User: The target is a DNA-binding helix-turn-helix domain protein from Nitrospinota, possibly just one domain of it: MRKYRPESKPGDQAIVVSKTDQVLDGDSGVLPDDELRRMEHHNLLKALQQTRWQVAGSGGAAELLGIKPTTLASRIKKMNIKKPS
The starting binder is an antibody Fv: VH: DVQLQESGPSLVKPSQTLSLTCSVTGDSISSLNWSWIRKFPGNRLEYMGYVDVDGDAYYNPSLKSRISITRDTSKNQYYLDLNSVTTEDTATYYCANSGGEYWGQGTLVTVSA VL: DIVLTQSPATLSVTPGNSVSLSCRASQSVEKTLHWYQQKSHESPRLLIKFANRRVSGIPSRFSGSGSGTDFTLSINSVETEDFGMYFCQQMDKFPFTFGGGTKLEIK

Here is the predicted structure of the unmutated complex.
Amino acid sequence: MRKYRPESKPGDQAIVVSKTDQVLDGDSGVLPDDELRRMEHHNLLKALQQTRWQVAGSGGAAELLGIKPTTLASRIKKMNIKKPS
Amino acid sequence: DVQLQESGPSLVKPSQTLSLTCSVTGDSISSLNWSWIRKFPGNRLEYMGYVDVDGDAYYNPSLKSRISITRDTSKNQYYLDLNSVTTEDTATYYCANSGGEYWGQGTLVTVSA
Amino acid sequence: DIVLTQSPATLSVTPGNSVSLSCRASQSVEKTLHWYQQKSHESPRLLIKFANRRVSGIPSRFSGSGSGTDFTLSINSVETEDFGMYFCQQMDKFPFTFGGGTKLEIK
């Protein structure tokens, strides 16, 4: 049996006749956990790229993100984010 | 508070290597990315390159094989070497952190025979 | 290389009036666009980073706006100490580049 795949926000969703085909959440505020983690990963990577991989200090990614440098360092390790060679 | 000071010759002959030092006080150079920027006569600014927190250096392609940026964390200094200079390299040279919050006062280097 | 075109090249203003300085990028730099002031015989001074984030200690009469390719530095009620050169800089794509500058001078 085919799964219903409504067209939706970025991610793995697709859409059909109407966003109301079933009780669909077209613009629900609740996102799947894996989508939130992908968004977090993308945002951290973008901040690192825009600050040329400087984590701490003035002009660094932690300042750009508004978080502590130690928090950012922990998140980089947890998400296995690596600076491109 | 962080302070930067450029030092080196003010006059260099064509074909020689221009060598400058940036001395940093008030923070460890290991904590930030550090840049060399120059201002030509006529107010044109050029970003020459930077050395990052891992000690890796990145160079403007316009200067590719002529430029080297290095650091010495034990002296809290980083360096610019620009090889094979011509009169077109006459400029005021600045050291700065890459975020642009801290700048040296700049040093005029004239390339003349 | 990303070209930043600043306009006007020179802007004459009476103190107390407000001005806007333009910086246009040849391709999108998102918000990774910074504004500097440089007075005669001084080093550049960072005013605004990431298009609209005023640096600590910079007067509130300075503000930045824009994203992508079109950016503006606004100075409300220009003061005599504001005269000098203004440069934009992109740090989205290496090599990082500067605009040609706008000279703000007394009318």
Where is the site?

Advisor: It spans helical residues K46, Q50, T51, E63 and L64, the loop around R52 to G59, and K83. Numbering is sequential along each chain, not by an antibody scheme. All structures and binding effects here are predicted from modelled interfaces, not measured.

User: The starting design is our template. True or false: Y to H at heavy-chain position 50, with N to E at heavy-chain 97, changes predicted binding very little.

Advisor: False; it deteriorates sharply. Y50 in CDR-H2 rests against the target's R52, while N97 in CDR-H3 only grazes the target's S58. The candidate has no reliable pose. A smaller ring or a poorly accommodated charge could be responsible.

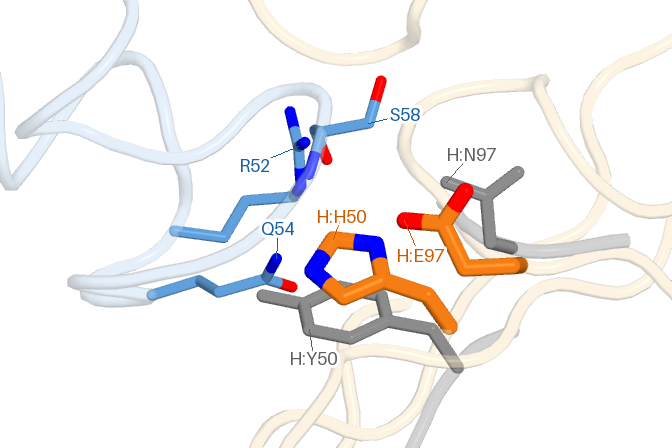
Heavy-chain Y to H at 50 and N to E at 97 near target R52, Q54 and S58, with old side chains gray, new ones orange and target residues blue. In every panel, a dashed line is a polar contact in that particular model; only those that persist from model to model count as bonds in the text.

User: M to S at light-chain position 91: keep or toss?

Advisor: Either; predicted binding is about the same, so the template stays. This CDR-L3 residue hydrogen-bonds to the target's R52 through its backbone, which serine does too. Elsewhere, one contact is gained and others are lost.

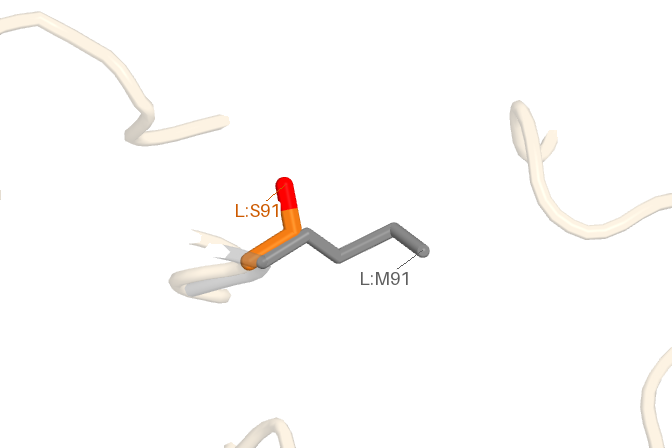
Light-chain M to S at 91, with no target residue near enough to draw.

User: Is binding better after R to N at light-chain position 53 plus M to D at light-chain 91?

Advisor: No, it is predicted to be far worse. R53 in CDR-L2 hydrogen-bonds to the target's L64 backbone, and M91 to its R52. The pair leaves the pose uncertain, and neither substitution can be singled out.

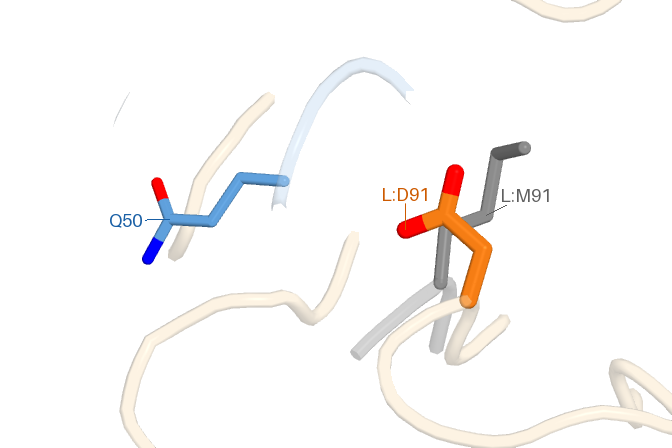
Light-chain M to D at 91 near target Q50.

User: Evaluate D to V at light-chain position 92: better, worse or equivalent?

Advisor: A much worse binder, by prediction. D92 in CDR-L3 bonds to the target's R52 through its backbone. Valine has that backbone too, yet no dependable pose emerges, suggesting that a branched, nonpolar side chain fits poorly.

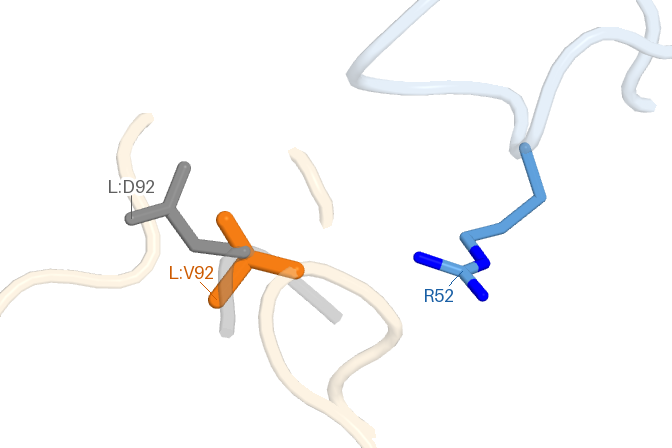
Light-chain D to V at 92 beside target R52.

User: Would you expect D to E at that same position to destabilise the complex?

Advisor: No, it is predicted to be stabilised. Glutamate keeps the charge and the backbone bond to R52, and its extra length plausibly allows the new hydrogen bond to the target's Q50. Light-chain T32 also gains a bond to Q50. This becomes the template.

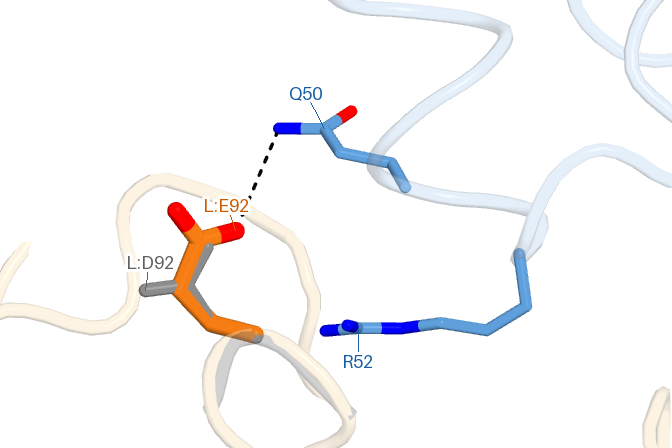
Light-chain D to E at 92 with target Q50 and R52, the old binder laid onto the new pose.

User: Assume N to D at heavy-chain position 33. Is binding predicted to drop?

Advisor: Yes, steeply. N33 in CDR-H1 hydrogen-bonds to the target's R52 backbone and, through its own backbone, to the target's Q54. With aspartate the pose is unresolved, perhaps because a carboxylate cannot donate a hydrogen bond as the amide can.

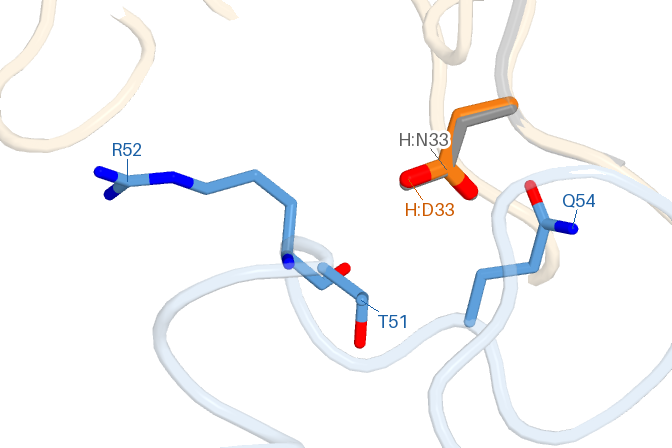
Heavy-chain N to D at 33, laid onto the earlier pose, with target T51, R52 and Q54.

User: True or false: D to L at heavy-chain position 54 changes binding very little.

Advisor: False; predicted binding deteriorates greatly. D54 forms a salt bridge with the target's K83, alongside D52 and D56 of CDR-H2. Leucine cannot pair with that charge, which may be why no convincing pose remains.

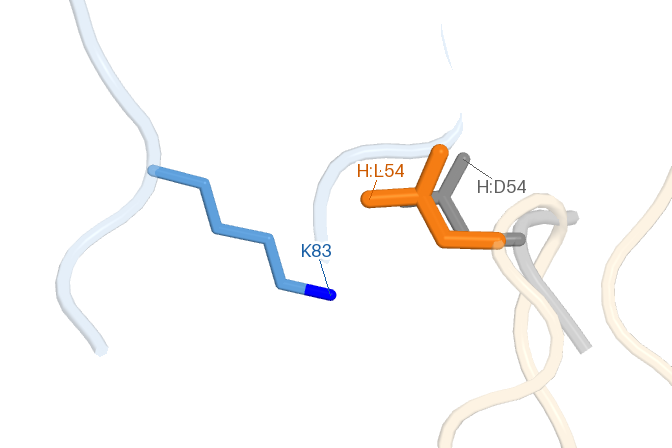
Heavy-chain D to L at 54 beside target K83.

User: D to N at heavy-chain position 54, with E to Y at heavy-chain 101: keep or toss?

Advisor: Toss; modelled binding worsens greatly. Asparagine removes a charge facing K83. E101 in CDR-H3 lies near the target's like-charged E63, but hydrogen-bonds to its S58 and G59 backbone. Without a trustworthy pose, either substitution could be at fault.

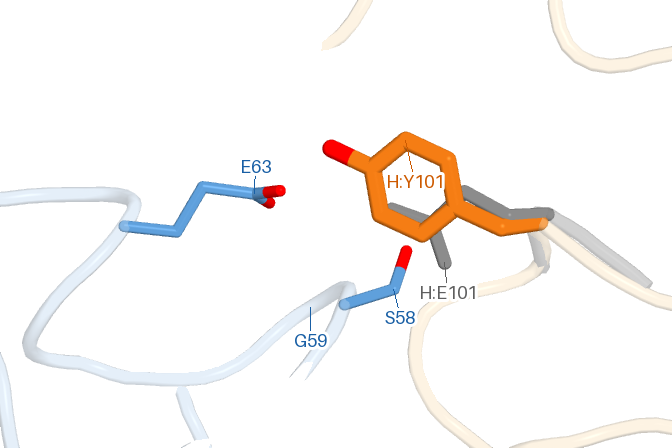
Heavy-chain E to Y at 101, laid onto the earlier pose, with target S58, G59 and E63.

User: Is binding better after S to F at light-chain position 56?

Advisor: No, it is predicted to be worse. Neither residue at this CDR-L2 position touches the target consistently, so the contacts don't explain it.

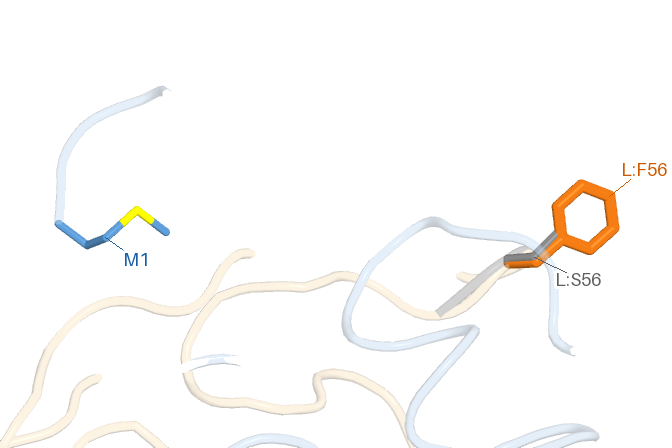
Light-chain S to F at 56 with target M1.

User: Evaluate R to L at light-chain position 53.

Advisor: A far worse predicted binder. Arginine's hydrogen bond to the target's L64 backbone gives way to a glancing touch, and light-chain E92 loses its bond to Q50. The position seems to need a long hydrogen-bond donor.

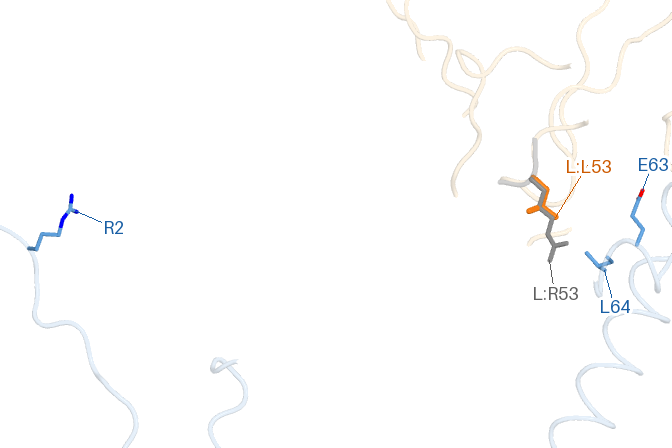
Light-chain R to L at 53 with target R2, E63 and L64.

User: Would you expect L to N at heavy-chain position 32 to destabilise the complex?

Advisor: Yes, considerable destabilisation is predicted. Leucine in CDR-H1 lies against the target's Q54 and G57. Asparagine still touches Q54 and adds a hydrogen bond there, but loses G57, while heavy-chain E101 loses G59. Nonpolar cover of this loop may matter more than the extra bond.

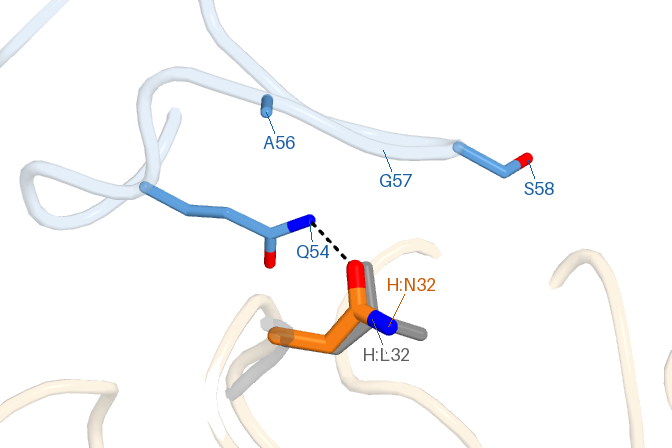
Heavy-chain L to N at 32 with target Q54, A56, G57 and S58.

User: Assume M to Y at light-chain position 91. Is binding predicted to drop?

Advisor: Yes, substantially. Tyrosine keeps the backbone bond and even adds packing against the target's R52, so the contacts don't account for the drop. Since serine is tolerated, bulk may be the problem.

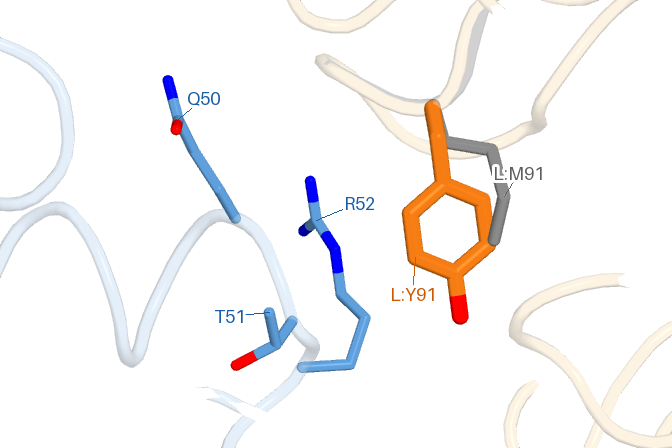
Light-chain M to Y at 91 with target Q50, T51 and R52, the old binder laid onto the new pose.

User: True or false: D to N at heavy-chain position 54, with F to L at light-chain 50, changes binding very little.

Advisor: False; predicted binding is far weaker, with no settled pose. The pair removes a charge facing K83 and the CDR-L2 ring that presses against the target's Q50 and L64. Their effects cannot be separated.

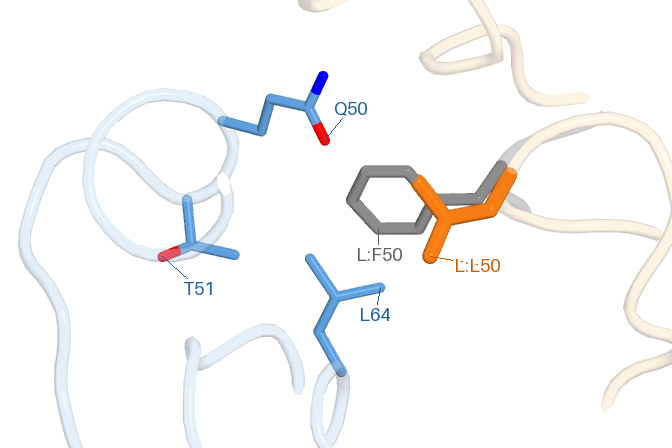
Light-chain F to L at 50, laid onto the earlier pose, with target Q50, T51 and L64.

User: F to L at light-chain position 94: keep or toss?

Advisor: Keep; predicted binding improves, making this the template. The CDR-L3 phenylalanine only brushes the target's R52, and leucine makes no lasting contact. The bonds from heavy-chain E101 to G59 and light-chain E92 to Q50 disappear, so the contacts leave the gain unexplained.

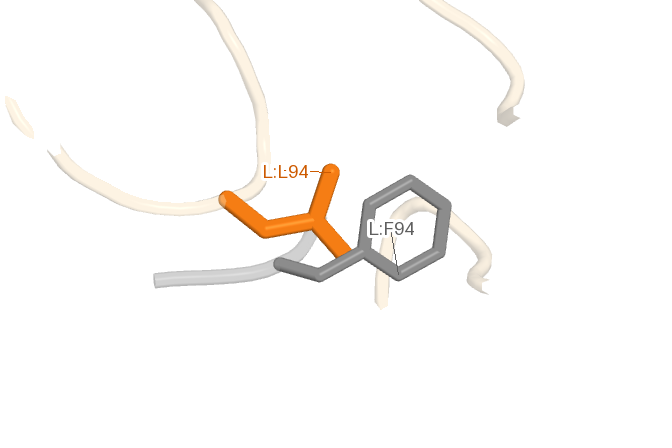
Light-chain F to L at 94, with no target residue near enough to draw.

User: Is binding better after V to T at heavy-chain position 53 plus M to S at light-chain 91?

Advisor: Better, yes, by prediction, and both enter the template. Valine in CDR-H2 packs against the target's Q54, whereas threonine just skims its W53 and Q54. Serine retains the backbone bond to R52, and light-chain E92 regains Q50. Serine alone is neutral in the starting design, but threonine is never tried alone, so the credit stays with the pair.

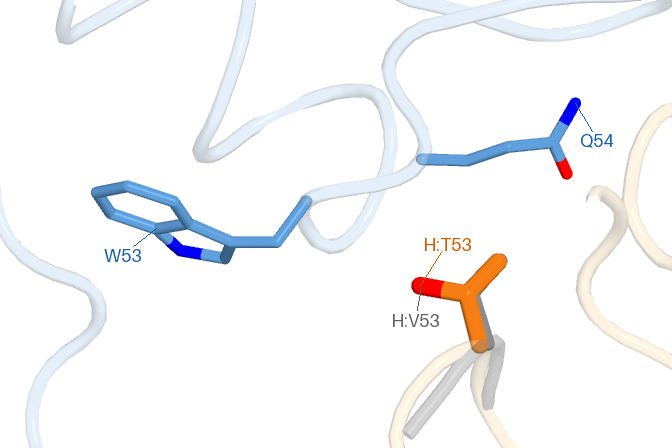
Heavy-chain V to T at 53 with target W53 and Q54.

User: Evaluate S to T at heavy-chain position 30 with R to Q at light-chain 53.

Advisor: A worse predicted binder. Position 30 in CDR-H1 makes no steady contact either way. Arginine bonds to and packs against the target's L64, which glutamine hardly reaches. That echoes the leucine result, though threonine could contribute.

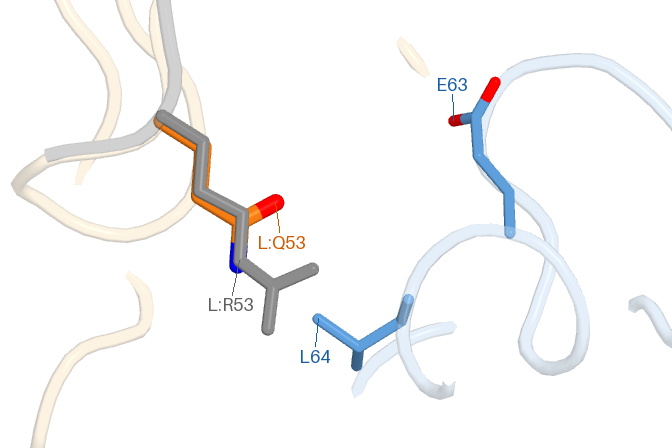
Light-chain R to Q at 53 with target E63 and L64.

User: Would you expect L to R at heavy-chain position 32, with E to S at heavy-chain 101, to destabilise the complex?

Advisor: Yes, severely, according to the predictions. Arginine retains packing against the target's Q54 and G57 and adds a bond to its S58 backbone. Serine keeps the S58 hydrogen bond and removes the like charge near E63. However, heavy-chain Y102 loses S58 and light-chain E92 loses Q50. The pair may shift the fit, and the template stays.

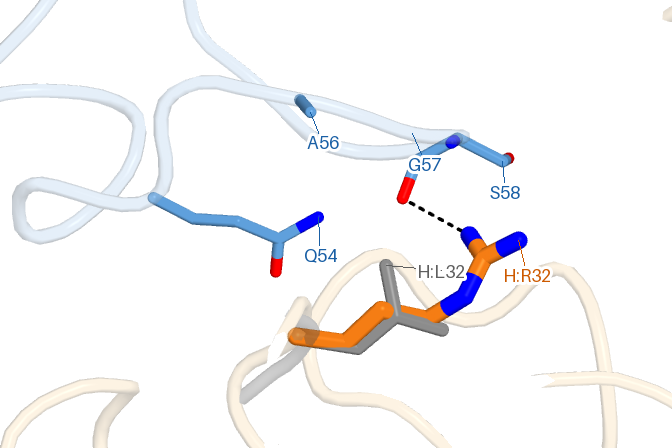
Heavy-chain L to R at 32 with target Q54, A56, G57 and S58.

User: Which design is best overall?

Advisor: The one with heavy-chain T53 and light-chain S91, E92 and L94: VH: DVQLQESGPSLVKPSQTLSLTCSVTGDSISSLNWSWIRKFPGNRLEYMGYVDTDGDAYYNPSLKSRISITRDTSKNQYYLDLNSVTTEDTATYYCANSGGEYWGQGTLVTVSA VL: DIVLTQSPATLSVTPGNSVSLSCRASQSVEKTLHWYQQKSHESPRLLIKFANRRVSGIPSRFSGSGSGTDFTLSINSVETEDFGMYFCQQSEKLPFTFGGGTKLEIK
It is predicted to bind far better than the start, with a confidently modelled interface.

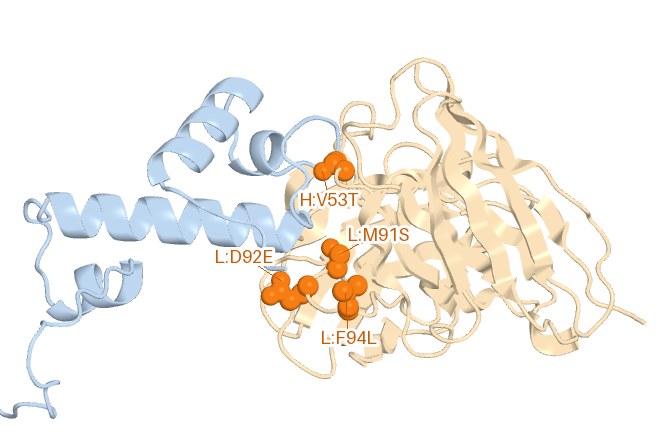
The final complex, target pale blue and binder pale orange, with changed side chains as orange spheres.

User: What does this target want from a binder?

Advisor: The predictions favor surrounding the target's R52 with aromatic rings at heavy-chain 50 and light-chain 96, an amide at heavy-chain 33, and backbone bonds from light-chain 91 and 92. Glutamate at 92 also reaches Q50, as do light-chain E30 and T32.

They favor complementary charges: heavy-chain D52, D54 and D56 for K83, light-chain E30 for K46, and light-chain K49 for E63. The target's Q54 and G57 suit heavy-chain L32, its S58 meets heavy-chain E101 and Y102, and its L64 meets light-chain F50 and R53. Several of these residues are never varied alone, so their individual importance is uncertain.

They argue against a large ring at light-chain 91 or 56, valine at light-chain 92, shortening light-chain R53, charging heavy-chain 33, neutralising heavy-chain D54, or making heavy-chain 32 polar. An added contact alone does not guarantee better predicted binding.